# Mutating a nanobody against a DUF424 protein

The starting design is a 121-residue nanobody that lays its CDR2 along a strand of the target, with CDR1 and CDR3 making further contacts. The target is a DUF424 domain-containing protein from Candidatus Pacearchaeota, possibly just one domain of it.

Target sequence: MMICIKLHKSYRNVVAVCDANLIGKRFEEGKMQLYCRESFYKEEEISYEEAVKRIKFQSMEDATFNIIGEKSIKAAIEAELINPEYVKTVQKIPFILVLL

Starting nanobody: QWQLVESGGGLVQAGGSLRLSCTASGFTFRLYAMGWYRQTAGNEREWVAFIANDVFIEYADSVEGRFTISRDNAKNTVYLQMNSLKPEDTAVYYCAAGRTYSPDPDARKYWGQGTPVTVSS

All structures and binding effects here are predicted, not measured. Numbering is sequential along each chain, not an antibody scheme, and residues are the nanobody's unless marked as the target's.

In CDR2, V55, I57 and Y59 form backbone hydrogen bonds with target Y35, Q33 and K31, respectively. F56 rests among target M32, L34, F95 and L97. In CDR1, L31 lies against target H8 and V14, while CDR3 reaches target R12, L97 and L99.

Each mutant is made from and compared with the template, the best design so far.

## L31H and T100M

Q: What happens with histidine at 31 in CDR1 and methionine at 100 in CDR3?

A: Predicted binding is greatly reduced, and the template stays. L31 covered target H8 and V14, and T100 touched target L99. Polar histidine may suit the first patch poorly, but the mutant cannot be placed reliably, and either mutation could be responsible.

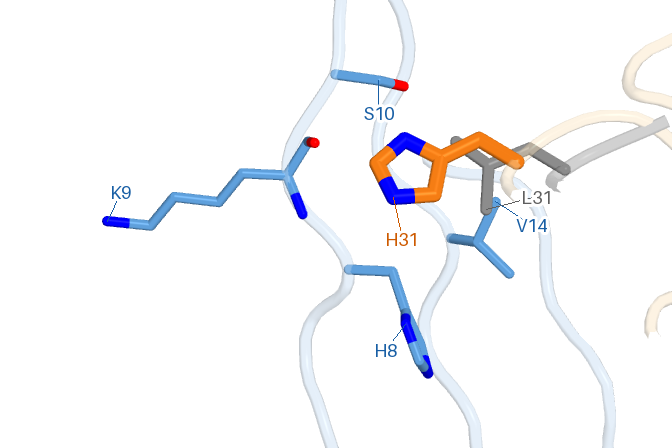
L31H near target H8, K9, S10 and V14, with the old side chain gray, the new one orange and target residues blue. Dashes in these pictures mark polar contacts in a single prediction; the description keeps to bonds found in a majority of the models.

## N53Q

Q: How does lengthening this CDR2 amide by one carbon affect binding?

A: Computed binding goes up, and N53Q enters the template. Glutamine keeps asparagine's contact with F40 on a target helix and adds a hydrogen bond to target N66. The extra reach probably brings its amide within range.

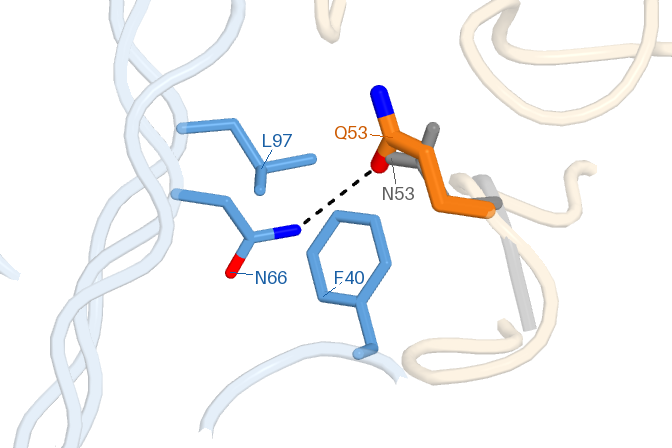
N53Q beside target F40, N66 and L97.

## R99H

Q: What follows when histidine replaces this CDR3 arginine?

A: Predicted binding is essentially unchanged, so R99 stays. Arginine hydrogen-bonded to target S10 and the backbone of target R12, whereas histidine only grazes target L99. Those bonds may be worth little overall, perhaps because they hold two positive residues together.

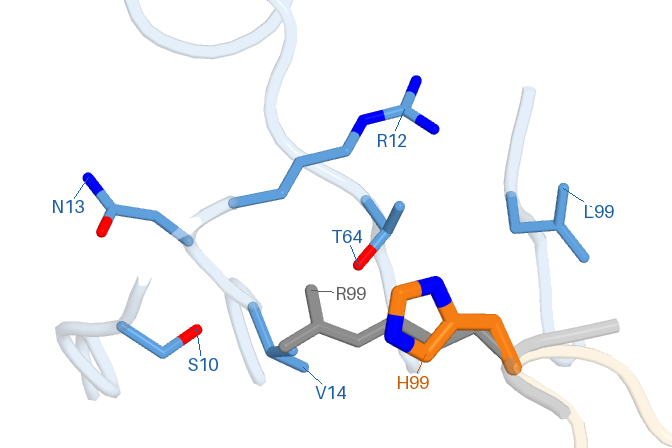
R99H with target S10, R12 and L99.

## L31I, D54E, V55L and R99K

Q: What do four conservative mutations across the CDRs do together?

A: Computed binding drops sharply, and none is kept. In the template, D54 forms a salt bridge with target R37, V55 sits against target F40 and Y41, and L31 and R99 meet target H8 and R12, respectively. The mutant has no dependable placement to compare. Since charges are preserved, shape or length may matter at one or more sites.

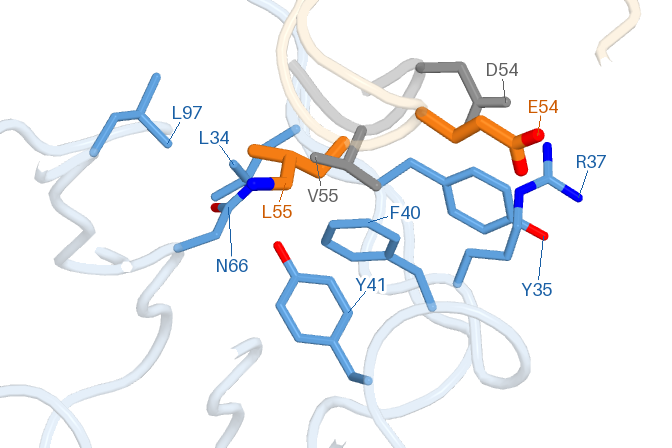
V55L and D54E near target Y35, R37, F40 and Y41.

## T100G

Q: What comes of removing this CDR3 side chain?

A: The mutation is computed to be about neutral and is not adopted. Threonine leaned on target L99, while glycine makes no lasting contact, suggesting that this packing contributes little.

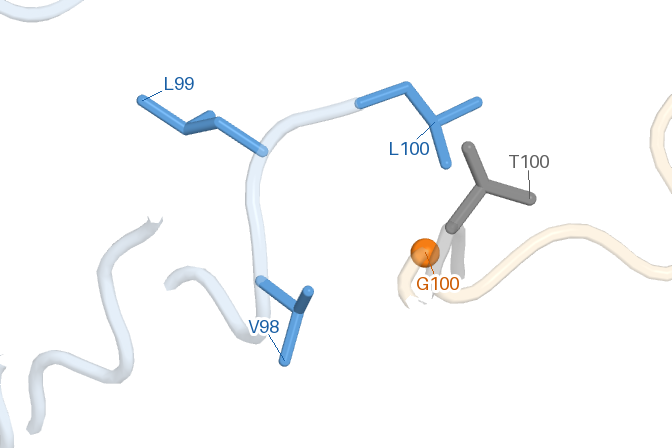
T100G beside target V98, L99 and L100.

## Q53Y, D54F, V55Q and R99M

Q: How do two aromatics and a glutamine in CDR2 fare, alongside methionine in CDR3?

A: The set is computed to be strongly unfavorable and is discarded. No trustworthy bound arrangement emerges, so the cause is uncertain. The mutations remove the amide that bonds to target N66, the charge paired with target R37 and the arginine reaching target S10. They also put a polar group where valine met target F40 and Y41.

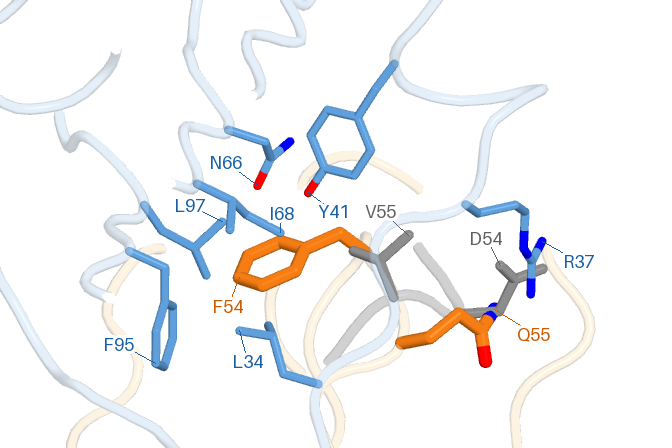
V55Q and D54F near target L34, R37 and Y41.

## I57M and Y101L

Q: What is the effect of methionine in the paired CDR2 strand and leucine in CDR3?

A: Predicted binding is reduced, and the template stands. M57 keeps the backbone bond to target Q33 and adds packing there. L101 retains target L97 but trades target K88 for L99, which T100 stops touching. These exchanges do not clearly explain the loss.

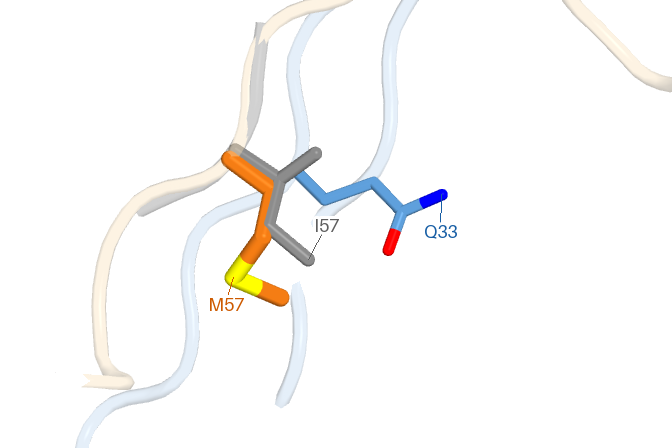
I57M beside target Q33.

## A52V

Q: How does a larger hydrophobic side chain fare at this CDR2 position?

A: It is computed to be favorable and joins the template. Alanine scarcely reached L97 on a target strand, whereas valine packs against it, plausibly filling a small nonpolar gap. Framework E64 also gains contact with target G30.

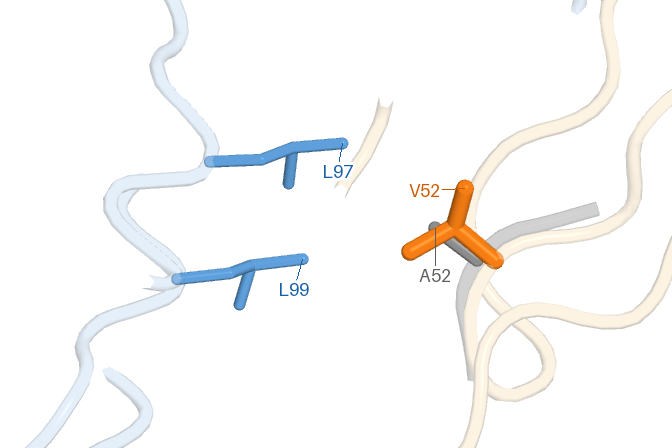
A52V with target L97 and L99.

## G98S, R99H and T100G

Q: What happens when two earlier CDR3 mutations are combined with a neighboring serine?

A: Predicted binding is improved, and all three are carried forward. S98 has no stable target contact, H99 rests on target R12 without arginine's hydrogen bond, and G100 only brushes target L99. E58 also loses contact with target K31. The contacts do not explain the gain. As R99H and T100G were each neutral earlier, a joint effect on loop shape is possible.

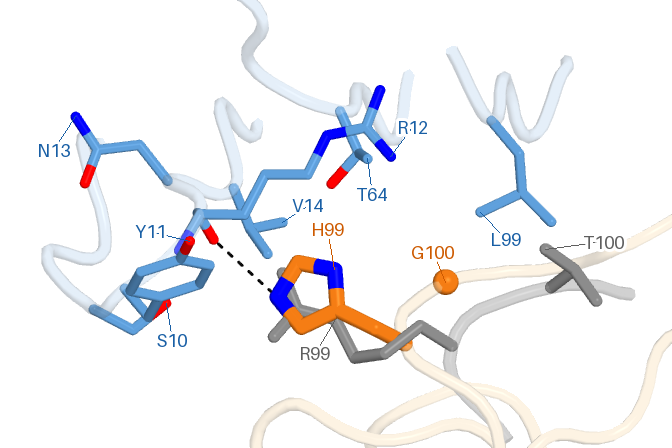
R99H and T100G near target S10, Y11, R12 and L99.

## Q53V, D54S and Y101F

Q: What results from removing an amide and a charge in CDR2 and a hydroxyl in CDR3?

A: Computed binding goes down steeply, so the template is retained. V53 still touches target F40 but cannot hydrogen-bond to target N66. S54 keeps the backbone bond to target R37, though without a complementary charge, and F101 stays on target L97. The lost polar chemistry in CDR2 is a plausible cause, but it is not isolated.

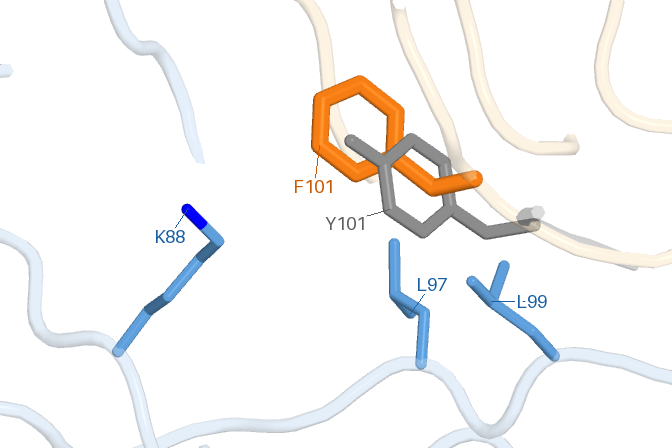
Y101F with target K88, L97 and L99.

## V55Y, Y101V and S102R

Q: How does the nanobody respond to larger residues at 55 and 102 and a smaller one at 101?

A: Predicted binding is far weaker, and the mutant is dropped. Its position on the target is unresolved. Tyrosine may crowd valine's site against target F40 and Y41, although shrinking Y101 beside target L97 or adding charge near target L99 could also matter.

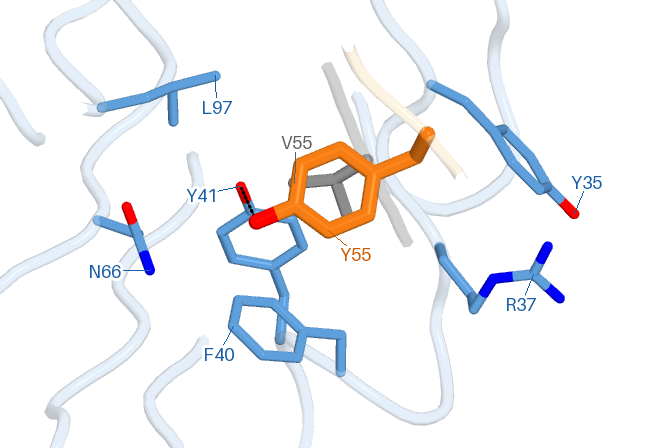
V55Y near target Y35, F40 and Y41.

## F56I and Y59P

Q: What do isoleucine and proline do in the CDR2 strand?

A: The pair is computed to be highly unfavorable, and neither is kept. With no reliable complex to inspect, chemistry offers possible reasons. Proline lacks a backbone NH and could disrupt pairing with target K31, while isoleucine offers less surface to target M32, L34, F95 and L97.

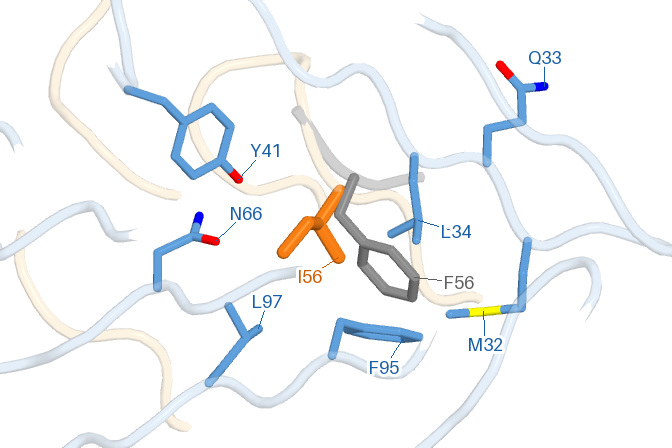
F56I among target M32, L34, F95 and L97.

## R30Q, H99Y and S102D

Q: What follows from glutamine in CDR1 with tyrosine and aspartate in CDR3?

A: Computed binding goes down, leaving the template as it is. Q30 loses arginine's hydrogen bond to target H8, and D54 stops packing against target R37. Y99 keeps contact with target R12, while D102 brings a charge against nonpolar target L99. Either the lost contacts or that mismatch could be costly.

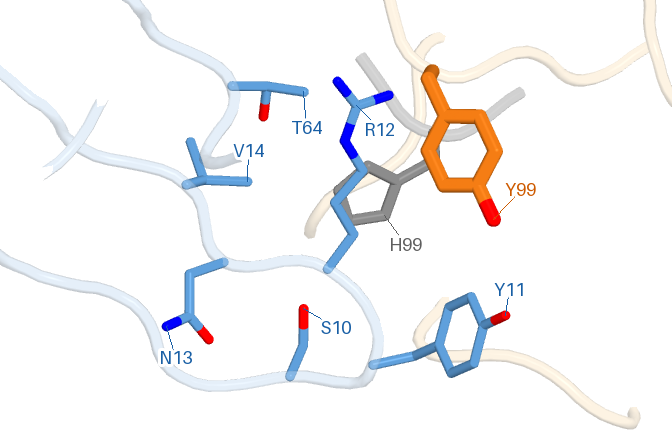
H99Y near target S10, Y11 and R12.

## F56I

Q: What does this CDR2 mutation do without the proline?

A: Predicted binding is again greatly reduced, and F56 stays. Isoleucine touches target L34, F95 and L97 but misses M32. D54 loses its backbone bond to target R37, although Y101 gains a hydrogen bond to target K88. A broad, flat ring seems to fill this hydrophobic patch better than a short, branched chain.

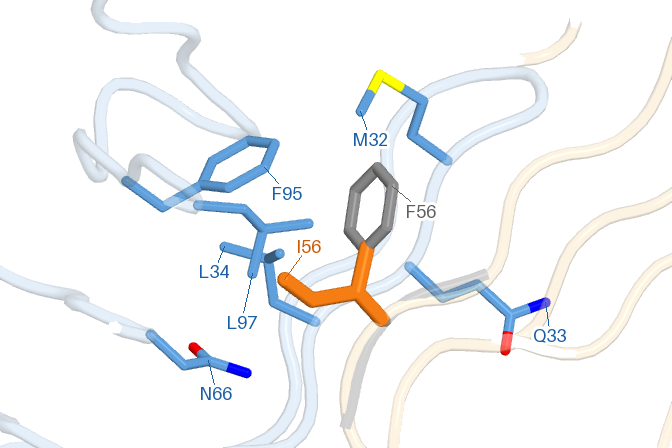
F56I with target M32, Q33, L34, F95 and L97.

## Y32A and Y101D

Q: What happens when tyrosines in CDR1 and CDR3 become alanine and aspartate?

A: Computed binding rises, and both mutations enter the template. Y32 has no persistent target contact by this stage, and neither does A32. Position 101 exchanges packing on target L97 for a hydrogen bond to the backbone of target Y11, while D54 loses packing on target R37. Aspartate is a good acceptor for a loop backbone, which may help, but the mutations' shares are unknown.

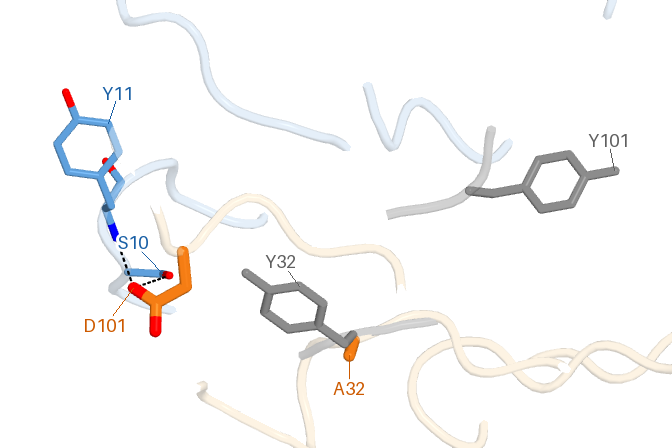
Y101D and Y32A near target S10 and Y11, with the old nanobody overlaid on the new pose.

## A33V, F56Y, P103K and R108L

Q: How does a hydroxyl on ring 56 fare alongside one CDR1 and two CDR3 mutations?

A: The combination is computed to be favorable and becomes the template. Y56 keeps target M32, L34 and F95 but not L97. V33, like alanine, only skims target L99, which D101 now packs against. K103 gives up proline's contact with target Y11. R108L removes a positive charge beside target R12, so relieved repulsion may contribute, though no mutation is tested separately.

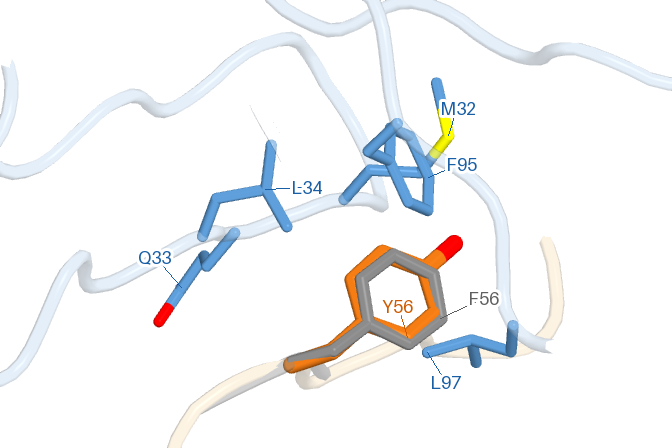
F56Y among target M32, L34, F95 and L97.

## Q53N and Y56F

Q: What comes of returning these CDR2 positions to their starting residues?

A: Predicted binding falls sharply, so Q53 and Y56 remain. N53 touches target F40 but loses the bond to target N66. F56 regains target L97, while D54 loses its salt bridge with target R37. The result fits the earlier benefit of N53Q, although the tyrosine hydroxyl may also count.

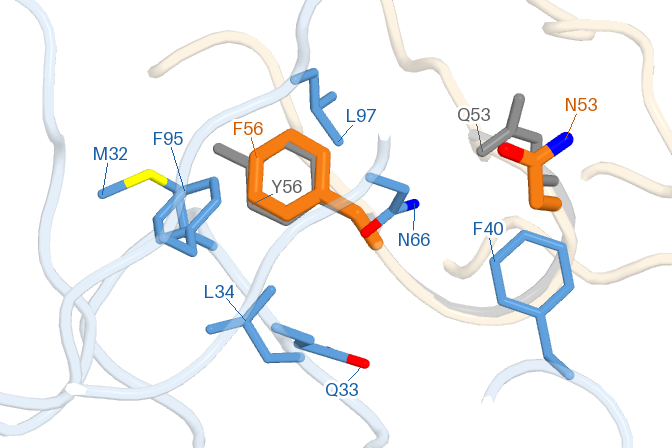
Y56F and Q53N near target M32, F40, N66 and L97.

## The final design

The best design carries Y32A, A33V, A52V, N53Q, F56Y, G98S, R99H, T100G, Y101D, P103K and R108L. Its predicted binding is far better than the starting design's, and its interface is modelled with confidence.

Final sequence: QWQLVESGGGLVQAGGSLRLSCTASGFTFRLAVMGWYRQTAGNEREWVAFIVQDVYIEYADSVEGRFTISRDNAKNTVYLQMNSLKPEDTAVYYCAASHGDSKDPDALKYWGQGTPVTVSS

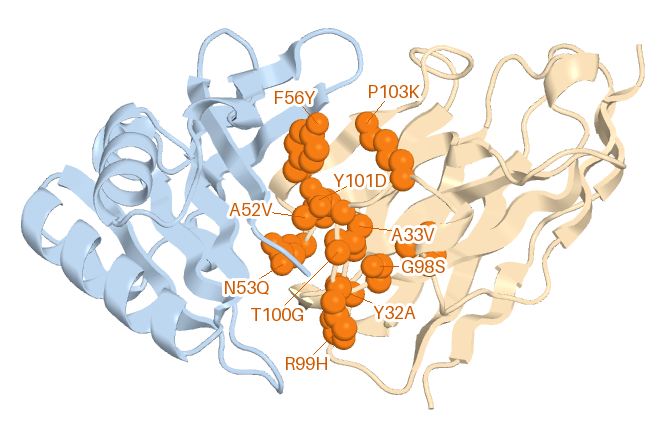
The final complex, with the target pale blue, the nanobody pale orange and mutated side chains as orange spheres.

## What this target wants

The predictions favor an interface built on CDR2, with the backbone at 55, 57 and 59 paired to target Y35, Q33 and K31. Single mutations support valine at 52 against target L97, glutamine at 53 reaching target N66, and an aromatic ring at 56 over target M32, L34 and F95.

Combined mutations suggest, less directly, keeping compact V55 against target F40 and Y41, acidic D54 beside target R37, and R30 and L31 at target H8. Framework D61 pairs with target K31 but is never varied. CDR3 is more tolerant, and the favored version has shed its arginines near target R12.

The predictions argue against replacing the ring at 56 with isoleucine or shortening Q53. More tentatively, they disfavor larger or polar residues at 55 and proline in the paired strand.